# A nanobody against RGS-2, one side chain at a time

The starting design is a 125-residue nanobody that sits against a helix and the adjoining loop of its target, the regulator of G-protein signaling RGS-2 from Caenorhabditis elegans. All structures and binding outcomes here are computed predictions, with no experiment behind them.

Target sequence: MRLLTCDCTFMGQKHSGSVSVEKKNQENDGPPTYEIVFGWSQSFENLMKHRAGQKYFAEFLKGEYSDENILFWQACEELKREKNAEKIEEKARIIYEDFISILSPKEVSLDSRVREIVNTNMGRPSASTFDEAQNQIYTLMQRDSYPRFLASNIYKTVMGTFGIKEEAV

Starting nanobody: EVQLLESGGGEVQPGGSLRLSCAASGFNFKIYYMSWYRQAPGKQREWVSTIGLHGTTYYAESVKGRFTISRDNAKNTLYLQMSSLRAEDTAVYYCAKDGNLDPRLIGDESAVDYWGQGTLVTVKP

Modelled complex:
Amino acid sequence: MRLLTCDCTFMGQKHSGSVSVEKKNQENDGPPTYEIVFGWSQSFENLMKHRAGQKYFAEFLKGEYSDENILFWQACEELKREKNAEKIEEKARIIYEDFISILSPKEVSLDSRVREIVNTNMGRPSASTFDEAQNQIYTLMQRDSYPRFLASNIYKTVMGTFGIKEEAV
Amino acid sequence: EVQLLESGGGEVQPGGSLRLSCAASGFNFKIYYMSWYRQAPGKQREWVSTIGLHGTTYYAESVKGRFTISRDNAKNTLYLQMSSLRAEDTAVYYCAKDGNLDPRLIGDESAVDYWGQGTLVTVKP
């Protein structure tokens, strides 16, 4: 019995508790499992927190000519994780040019109030510069595109490939 | 520490051509709109042209079709190719680091972060 090694492992739990910081990314960044793929149908949050979920959803959106929405959302997530003030300004200015500018071929559709908030925030960019716009686009995708994704051949194929329970006949 | 160094000014005959350059340093050139402004003697400084991050160009009506703005992000250099020059083009031309990204506000001098020292263009009568 090797329990005498004096490891600070969480008693009675061999799951995420012992490696929570680094292993948390593997739940959302690893290959999809049955529970993960089935979970995508339970909430938009489940779909969007998983890298494979975002990949298949982006493929669906590209077929509908609306993949600027998830590309914008992903760029905003990257900005939120940035800590360097110089990189924050660089990313914010690129996001604005690529997705907010009225001349961009990848312009996302924002109401005028939200666009004004973004324009004001660009005077002093931060990791939260696009939070209001990102929330509007997230809600748009959740209400409009997500139900169609769940009914799509893309999701049905993924469900048939990965959604079968282990050892099921 | 931001520097904008214009060159290429001089005297030309009417109908002549000049190419202005602006060597930029001390900032991330590729993420800023860059602009040319000019100031004739006794007049207010006026906007001439702007170039965006993806190469979209904007021109004042008075120079449209005669001037071409361009940028080389690898060399951190802004250019203005001027052709069909007229007497009214005589001015000091300024390179400008433009903080604005909104296409609807192009030419708003209040958004300029830094100015060059200028280069004189004289079109002889």

Residues are numbered sequentially along each chain, without an antibody numbering scheme.

All three of the nanobody's CDR loops take part. In CDR1, I31 lies against target E90 and R93 and hydrogen-bonds to R93 through its backbone. Y32 rests on the same arginine and hydrogen-bonds to target E89, while Y33 both touches and hydrogen-bonds to target E97. In CDR2, L53 and H54 also lean on E97, H54 hydrogen-bonds to target D98, and Y58 meets target L103.

In CDR3, the backbone of G99 hydrogen-bonds to target R93, and L101 lies across R93 and Y96. P103 covers I102 and L103 in the target's loop, and R104 also touches I102.

Each mutant is made from the best design so far, called the reference, and compared with it.

## CDR3 against the helix

With L101F applied, predicted binding to the target is greatly reduced. The phenylalanine keeps the contact with target Y96 and reaches M122, but gives up the leucine's contact with R93.

The change spreads to CDR1, where I31 loses both its packing and its backbone hydrogen bond with R93, and Y32 loses its bond to target E89. New contacts, from binder N28 to target E90 and from the binder's N100 backbone to R93, do not compensate. The larger ring probably changes how the loops settle around the arginine. The starting design remains the reference.

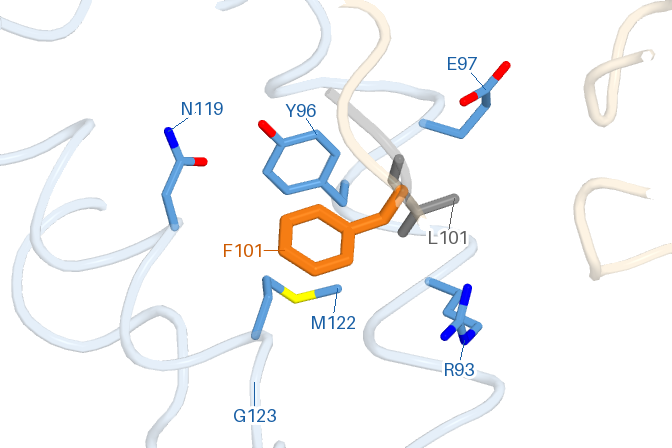
L101F, with the old side chain in gray, the new one in orange, and target residues including R93, Y96 and M122 in blue. Throughout, dashed lines are the polar contacts of just the one model drawn; the text counts only contacts that most of the models share.

## CDR2 and the acidic pair E97 and D98

Our calculations indicate that H54R favors complex formation with the target. The histidine's contact with target E97 and hydrogen bond to D98 give way to a salt bridge with D98. A positive side chain suits this acidic patch, and the charge pairing plausibly outweighs the lost packing. H54R is carried forward.

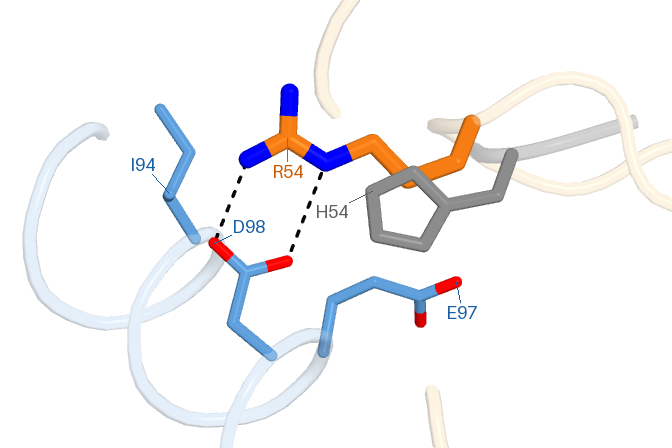
H54R beside target I94, E97 and D98.

Carrying R54Y, the nanobody is predicted to be a stronger binder than the arginine reference. The salt bridge goes, and the tyrosine lies against both target E97 and D98 while hydrogen-bonding to D98.

A positive charge is therefore not required here. Tyrosine does what the histidine did and adds packing against D98, so the likely advantage is broad surface contact combined with a polar bond. The Y54 design becomes the reference.

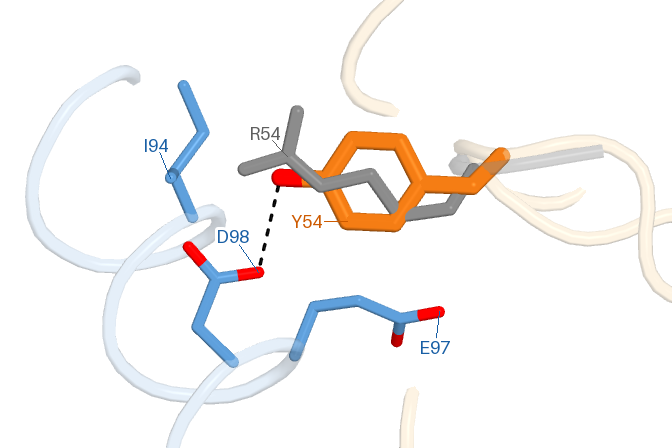
R54Y beside target I94, E97 and D98.

## CDR1 around R93

Put simply, I31T is expected to make the binder stick less tightly. In the reference, I31 touches target E89, E90 and R93. Threonine keeps the latter two and the backbone hydrogen bond to R93, but trades E89 for I94.

Nearby, binder N28 gains packing and a hydrogen bond with target E90. At the other end of the interface, however, binder Y58 and P103 come away from target L103 and S101, respectively. This suggests that the smaller, more polar side chain lets the nanobody tip away from the target's loop. I31 stays.

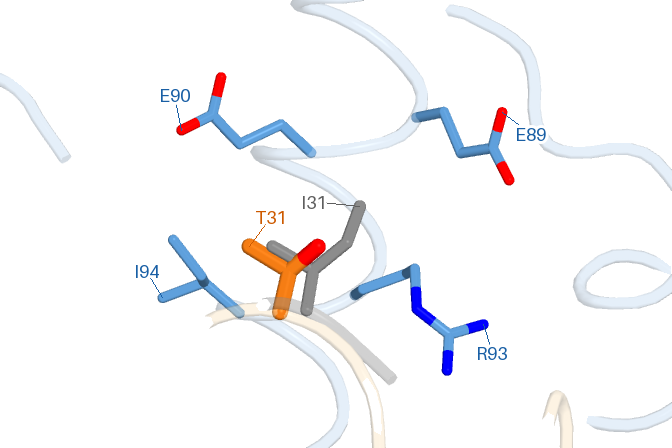
I31T among target E89, E90, R93 and I94.

With Y32Q applied, modelled binding falls sharply. The tyrosine offers a ring to target R93 and a hydrogen bond to E89, whereas glutamine finds no lasting partner.

Binder Y33 and L53 now touch R93, and the L101 backbone bonds to target Y96, but G99 loses its backbone bond to R93 and P103 leaves target S101. Aromatic rings make good surfaces for arginine, and this one may hold R93 where CDR3 can reach it. The substitution is dropped.

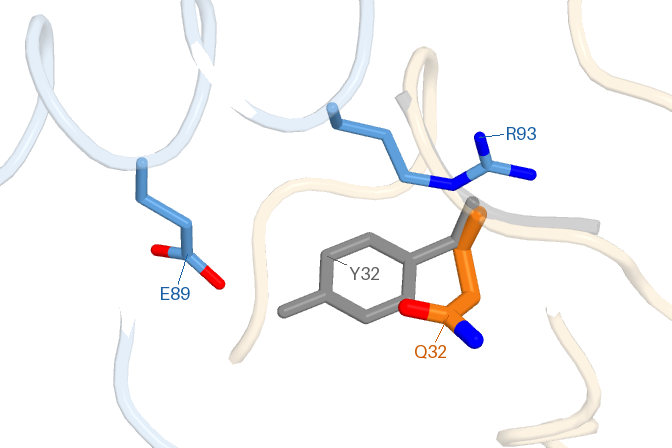
Y32Q with target E89 and R93.

## Packing contacts across the three loops

Our calculations indicate that R104E strongly disfavors complex formation. The arginine rests on target I102 in the reference, but the mutant cannot be placed on the target with confidence, so there are no new contacts to interpret. Charge reversal beside a site rich in acidic residues is a plausible cause. The reference keeps R104.

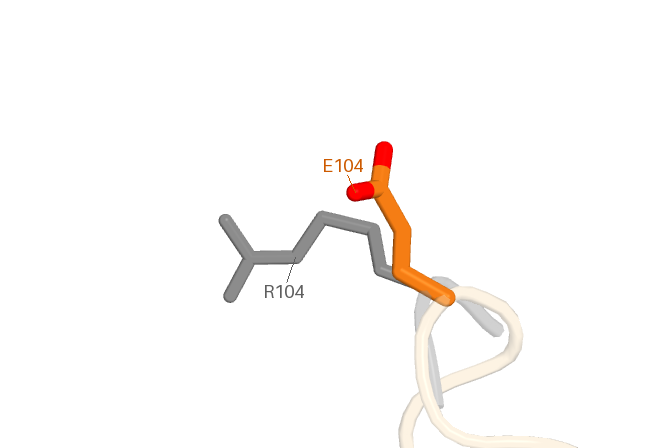
R104E, with the reference binder superposed on the mutant's pose and no target residue near enough to draw.

Carrying L53H, the nanobody is predicted to be a far weaker binder than the reference. Leucine lies against target E97, and with histidine no reliable binding arrangement emerges. A glutamate has a nonpolar stem beneath its charged tip, and leucine may fit that surface in a way a flat, polar ring cannot, although the uncertain model cannot confirm this. L53 is retained.

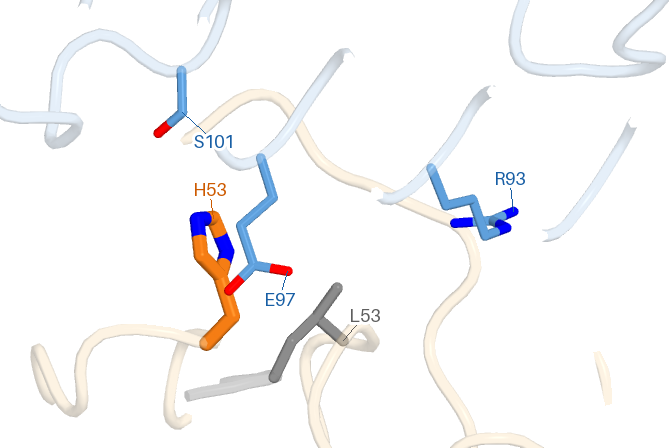
L53H with target R93, E97 and S101.

Put simply, I31Y is expected to make the binder hold on much less tightly. Isoleucine fits against target E89, E90 and R93 with its backbone bonded to R93, while the tyrosine mutant has no trustworthy pose. The ring may be too large for so close an approach. Since the smaller threonine also does worse, the position seems sensitive to shape, and it remains isoleucine.

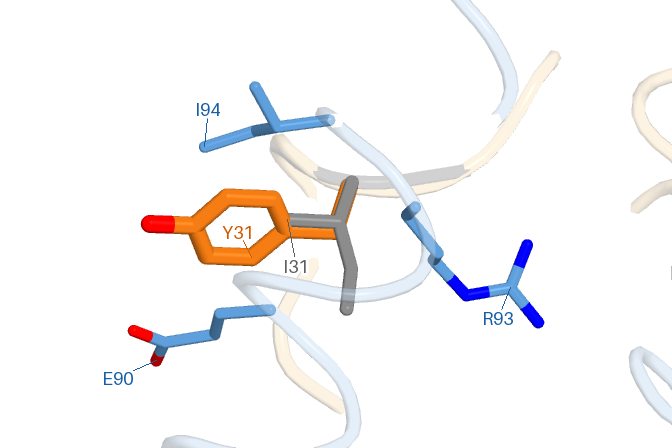
I31Y with target E90, R93 and I94, the reference binder superposed on the mutant's pose.

## Small residues in CDR2 and CDR3

With N100D applied, predicted binding is essentially maintained. The asparagine only grazes target R93, and the aspartate makes no persistent contact, so the nearby positive charge does not yield a salt bridge.

Binder P103 and R104 lose their contacts with target S101 and I102 at no evident cost. That hints that the R104E result involves more than lost packing on I102. The reference is unchanged.

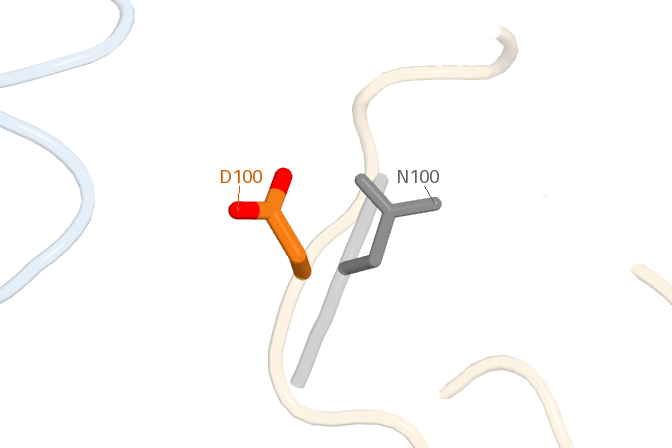
N100D, with no target residue close enough to be drawn.

Our calculations indicate that G52L disfavors complex formation. The glycine has no stable contact with the target, and the leucine only brushes E97. Binder L101 gains target M122, but Y58 leaves target L103, P103 leaves target S101, and the G99 backbone bond to R93 disappears. The added bulk probably disturbs the seating of the neighboring loops while offering little itself. G52 stays.

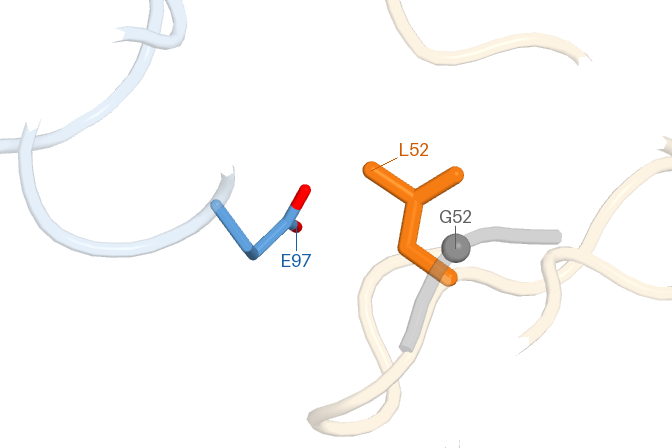
G52L near target E97.

Carrying G99W, the nanobody is predicted to bind about as well as the reference. Tryptophan preserves the backbone hydrogen bond to target R93 and adds no side-chain contact, and the only loss is that of binder P103 on target S101. Position 99 appears to work through its main chain, with room for a large side chain, so two glycines in one binder can respond quite differently to bulk. G99W is not carried forward.

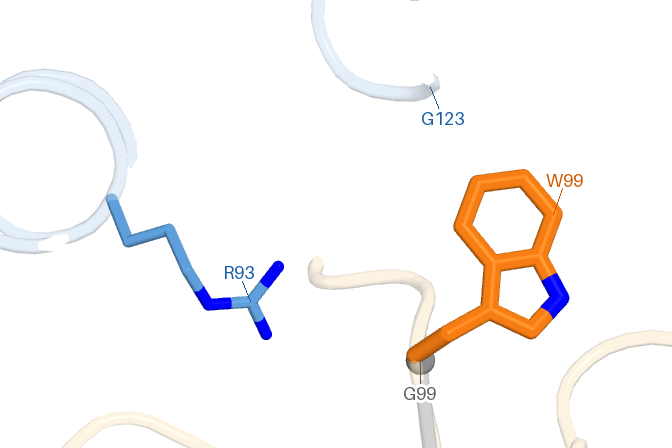
G99W with target R93 and G123.

Put simply, N100S is expected to make the binder stick slightly more tightly. Serine, like asparagine, makes only glancing contact with target R93, and the contacts do not explain the small gain. A shorter side chain might suit the conformation of CDR3, but that is conjecture. S100 joins Y54 in the reference.

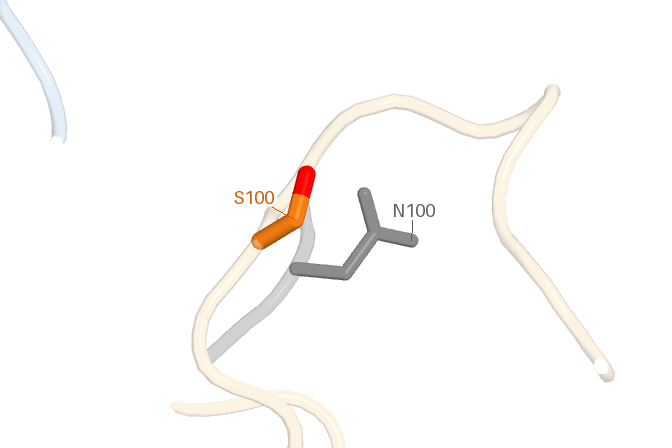
N100S, with no target residue within drawing distance.

## CDR1 and CDR2 along the helix

With Y32N applied, computed binding is reduced. Asparagine hydrogen-bonds to target R93, but the tyrosine's packing on that residue and its bond to E89 are gone. As with glutamine, binder G99 also loses its backbone bond to R93. Both amides thus support the inference that the ring helps position the arginine for CDR3. Y32 is kept.

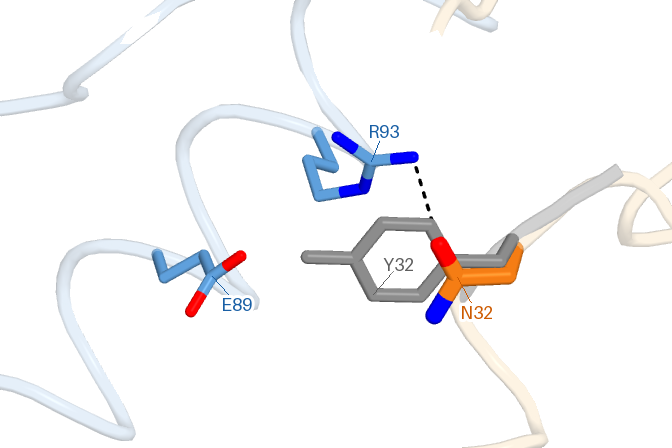
Y32N with target E89 and R93.

Our calculations indicate that Y54R disfavors complex formation. The returning arginine restores the salt bridge with target D98 in place of the tyrosine's hydrogen bond and its packing on E97 and D98. Binder P103 also slips off target S101. The preference for tyrosine therefore holds with S100 present, again probably because the ring covers both acidic residues. The reference keeps Y54.

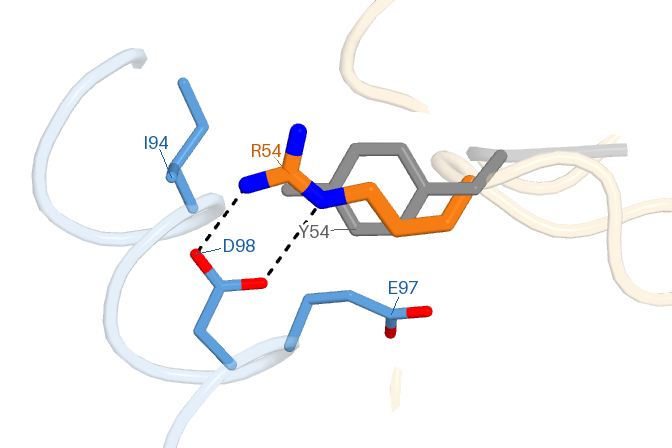
Y54R beside target I94, E97 and D98.

Carrying I31D, the nanobody is predicted to be a much weaker binder than the reference. It adopts a different pose, in which residue 31 leaves target E89, E90 and R93 to lie against R113 and bond to it through the backbone. Aspartate removes the nonpolar surface and would put a negative charge beside two glutamates, which likely makes the original seat unfavorable. The substitution is dropped.

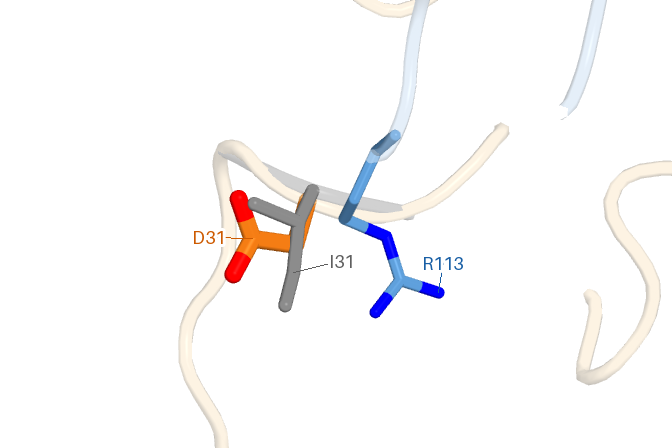
I31D with target R113, the reference binder superposed on the mutant's pose.

## The interface as a whole

The best design is H54Y/N100S relative to the start, and it is predicted to bind far better than the starting nanobody, with a confidently modelled interface.

Final nanobody: EVQLLESGGGEVQPGGSLRLSCAASGFNFKIYYMSWYRQAPGKQREWVSTIGLYGTTYYAESVKGRFTISRDNAKNTLYLQMSSLRAEDTAVYYCAKDGSLDPRLIGDESAVDYWGQGTLVTVKP

The original contacts persist, and Y54 adds packing on target D98. Binder I31 also reaches target E89, and P103 reaches target S101. Salt bridges join binder K30 to target E90 and binder R104 to target E116, though neither bridge can be credited to a particular substitution.

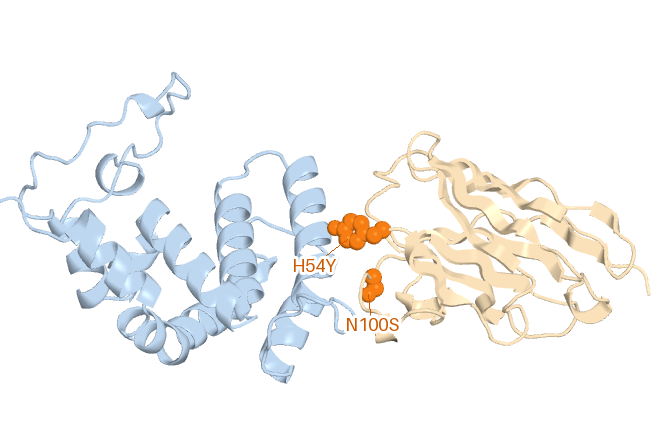
The final complex, with the target in pale blue, the binder in pale orange, and the side chains changed by H54Y/N100S as orange spheres.

The predictions favor a binder that surrounds target R93 and covers the acidic residues on either side. Around the arginine, that means a branched, nonpolar isoleucine at binder position 31, a tyrosine at 32 that also bonds to target E89, a leucine at 101, and a backbone hydrogen bond from 99. Against target E97 and D98, they favor leucine at 53 and a hydrogen-bonding ring at 54, where tyrosine outperforms arginine and arginine outperforms histidine. Arginine is preferred to glutamate at 104, consistent with its bridge to target E116. Binder K30, Y33, Y58 and P103 also make contacts, but their alternatives are untested.

Position 99 tolerates tryptophan, and position 100 slightly prefers serine. The predictions argue against acidic side chains at 31 or 104, threonine at 31, aromatic rings in place of the aliphatic residues at 31, 53 and 101, amides at 32, and added bulk at 52.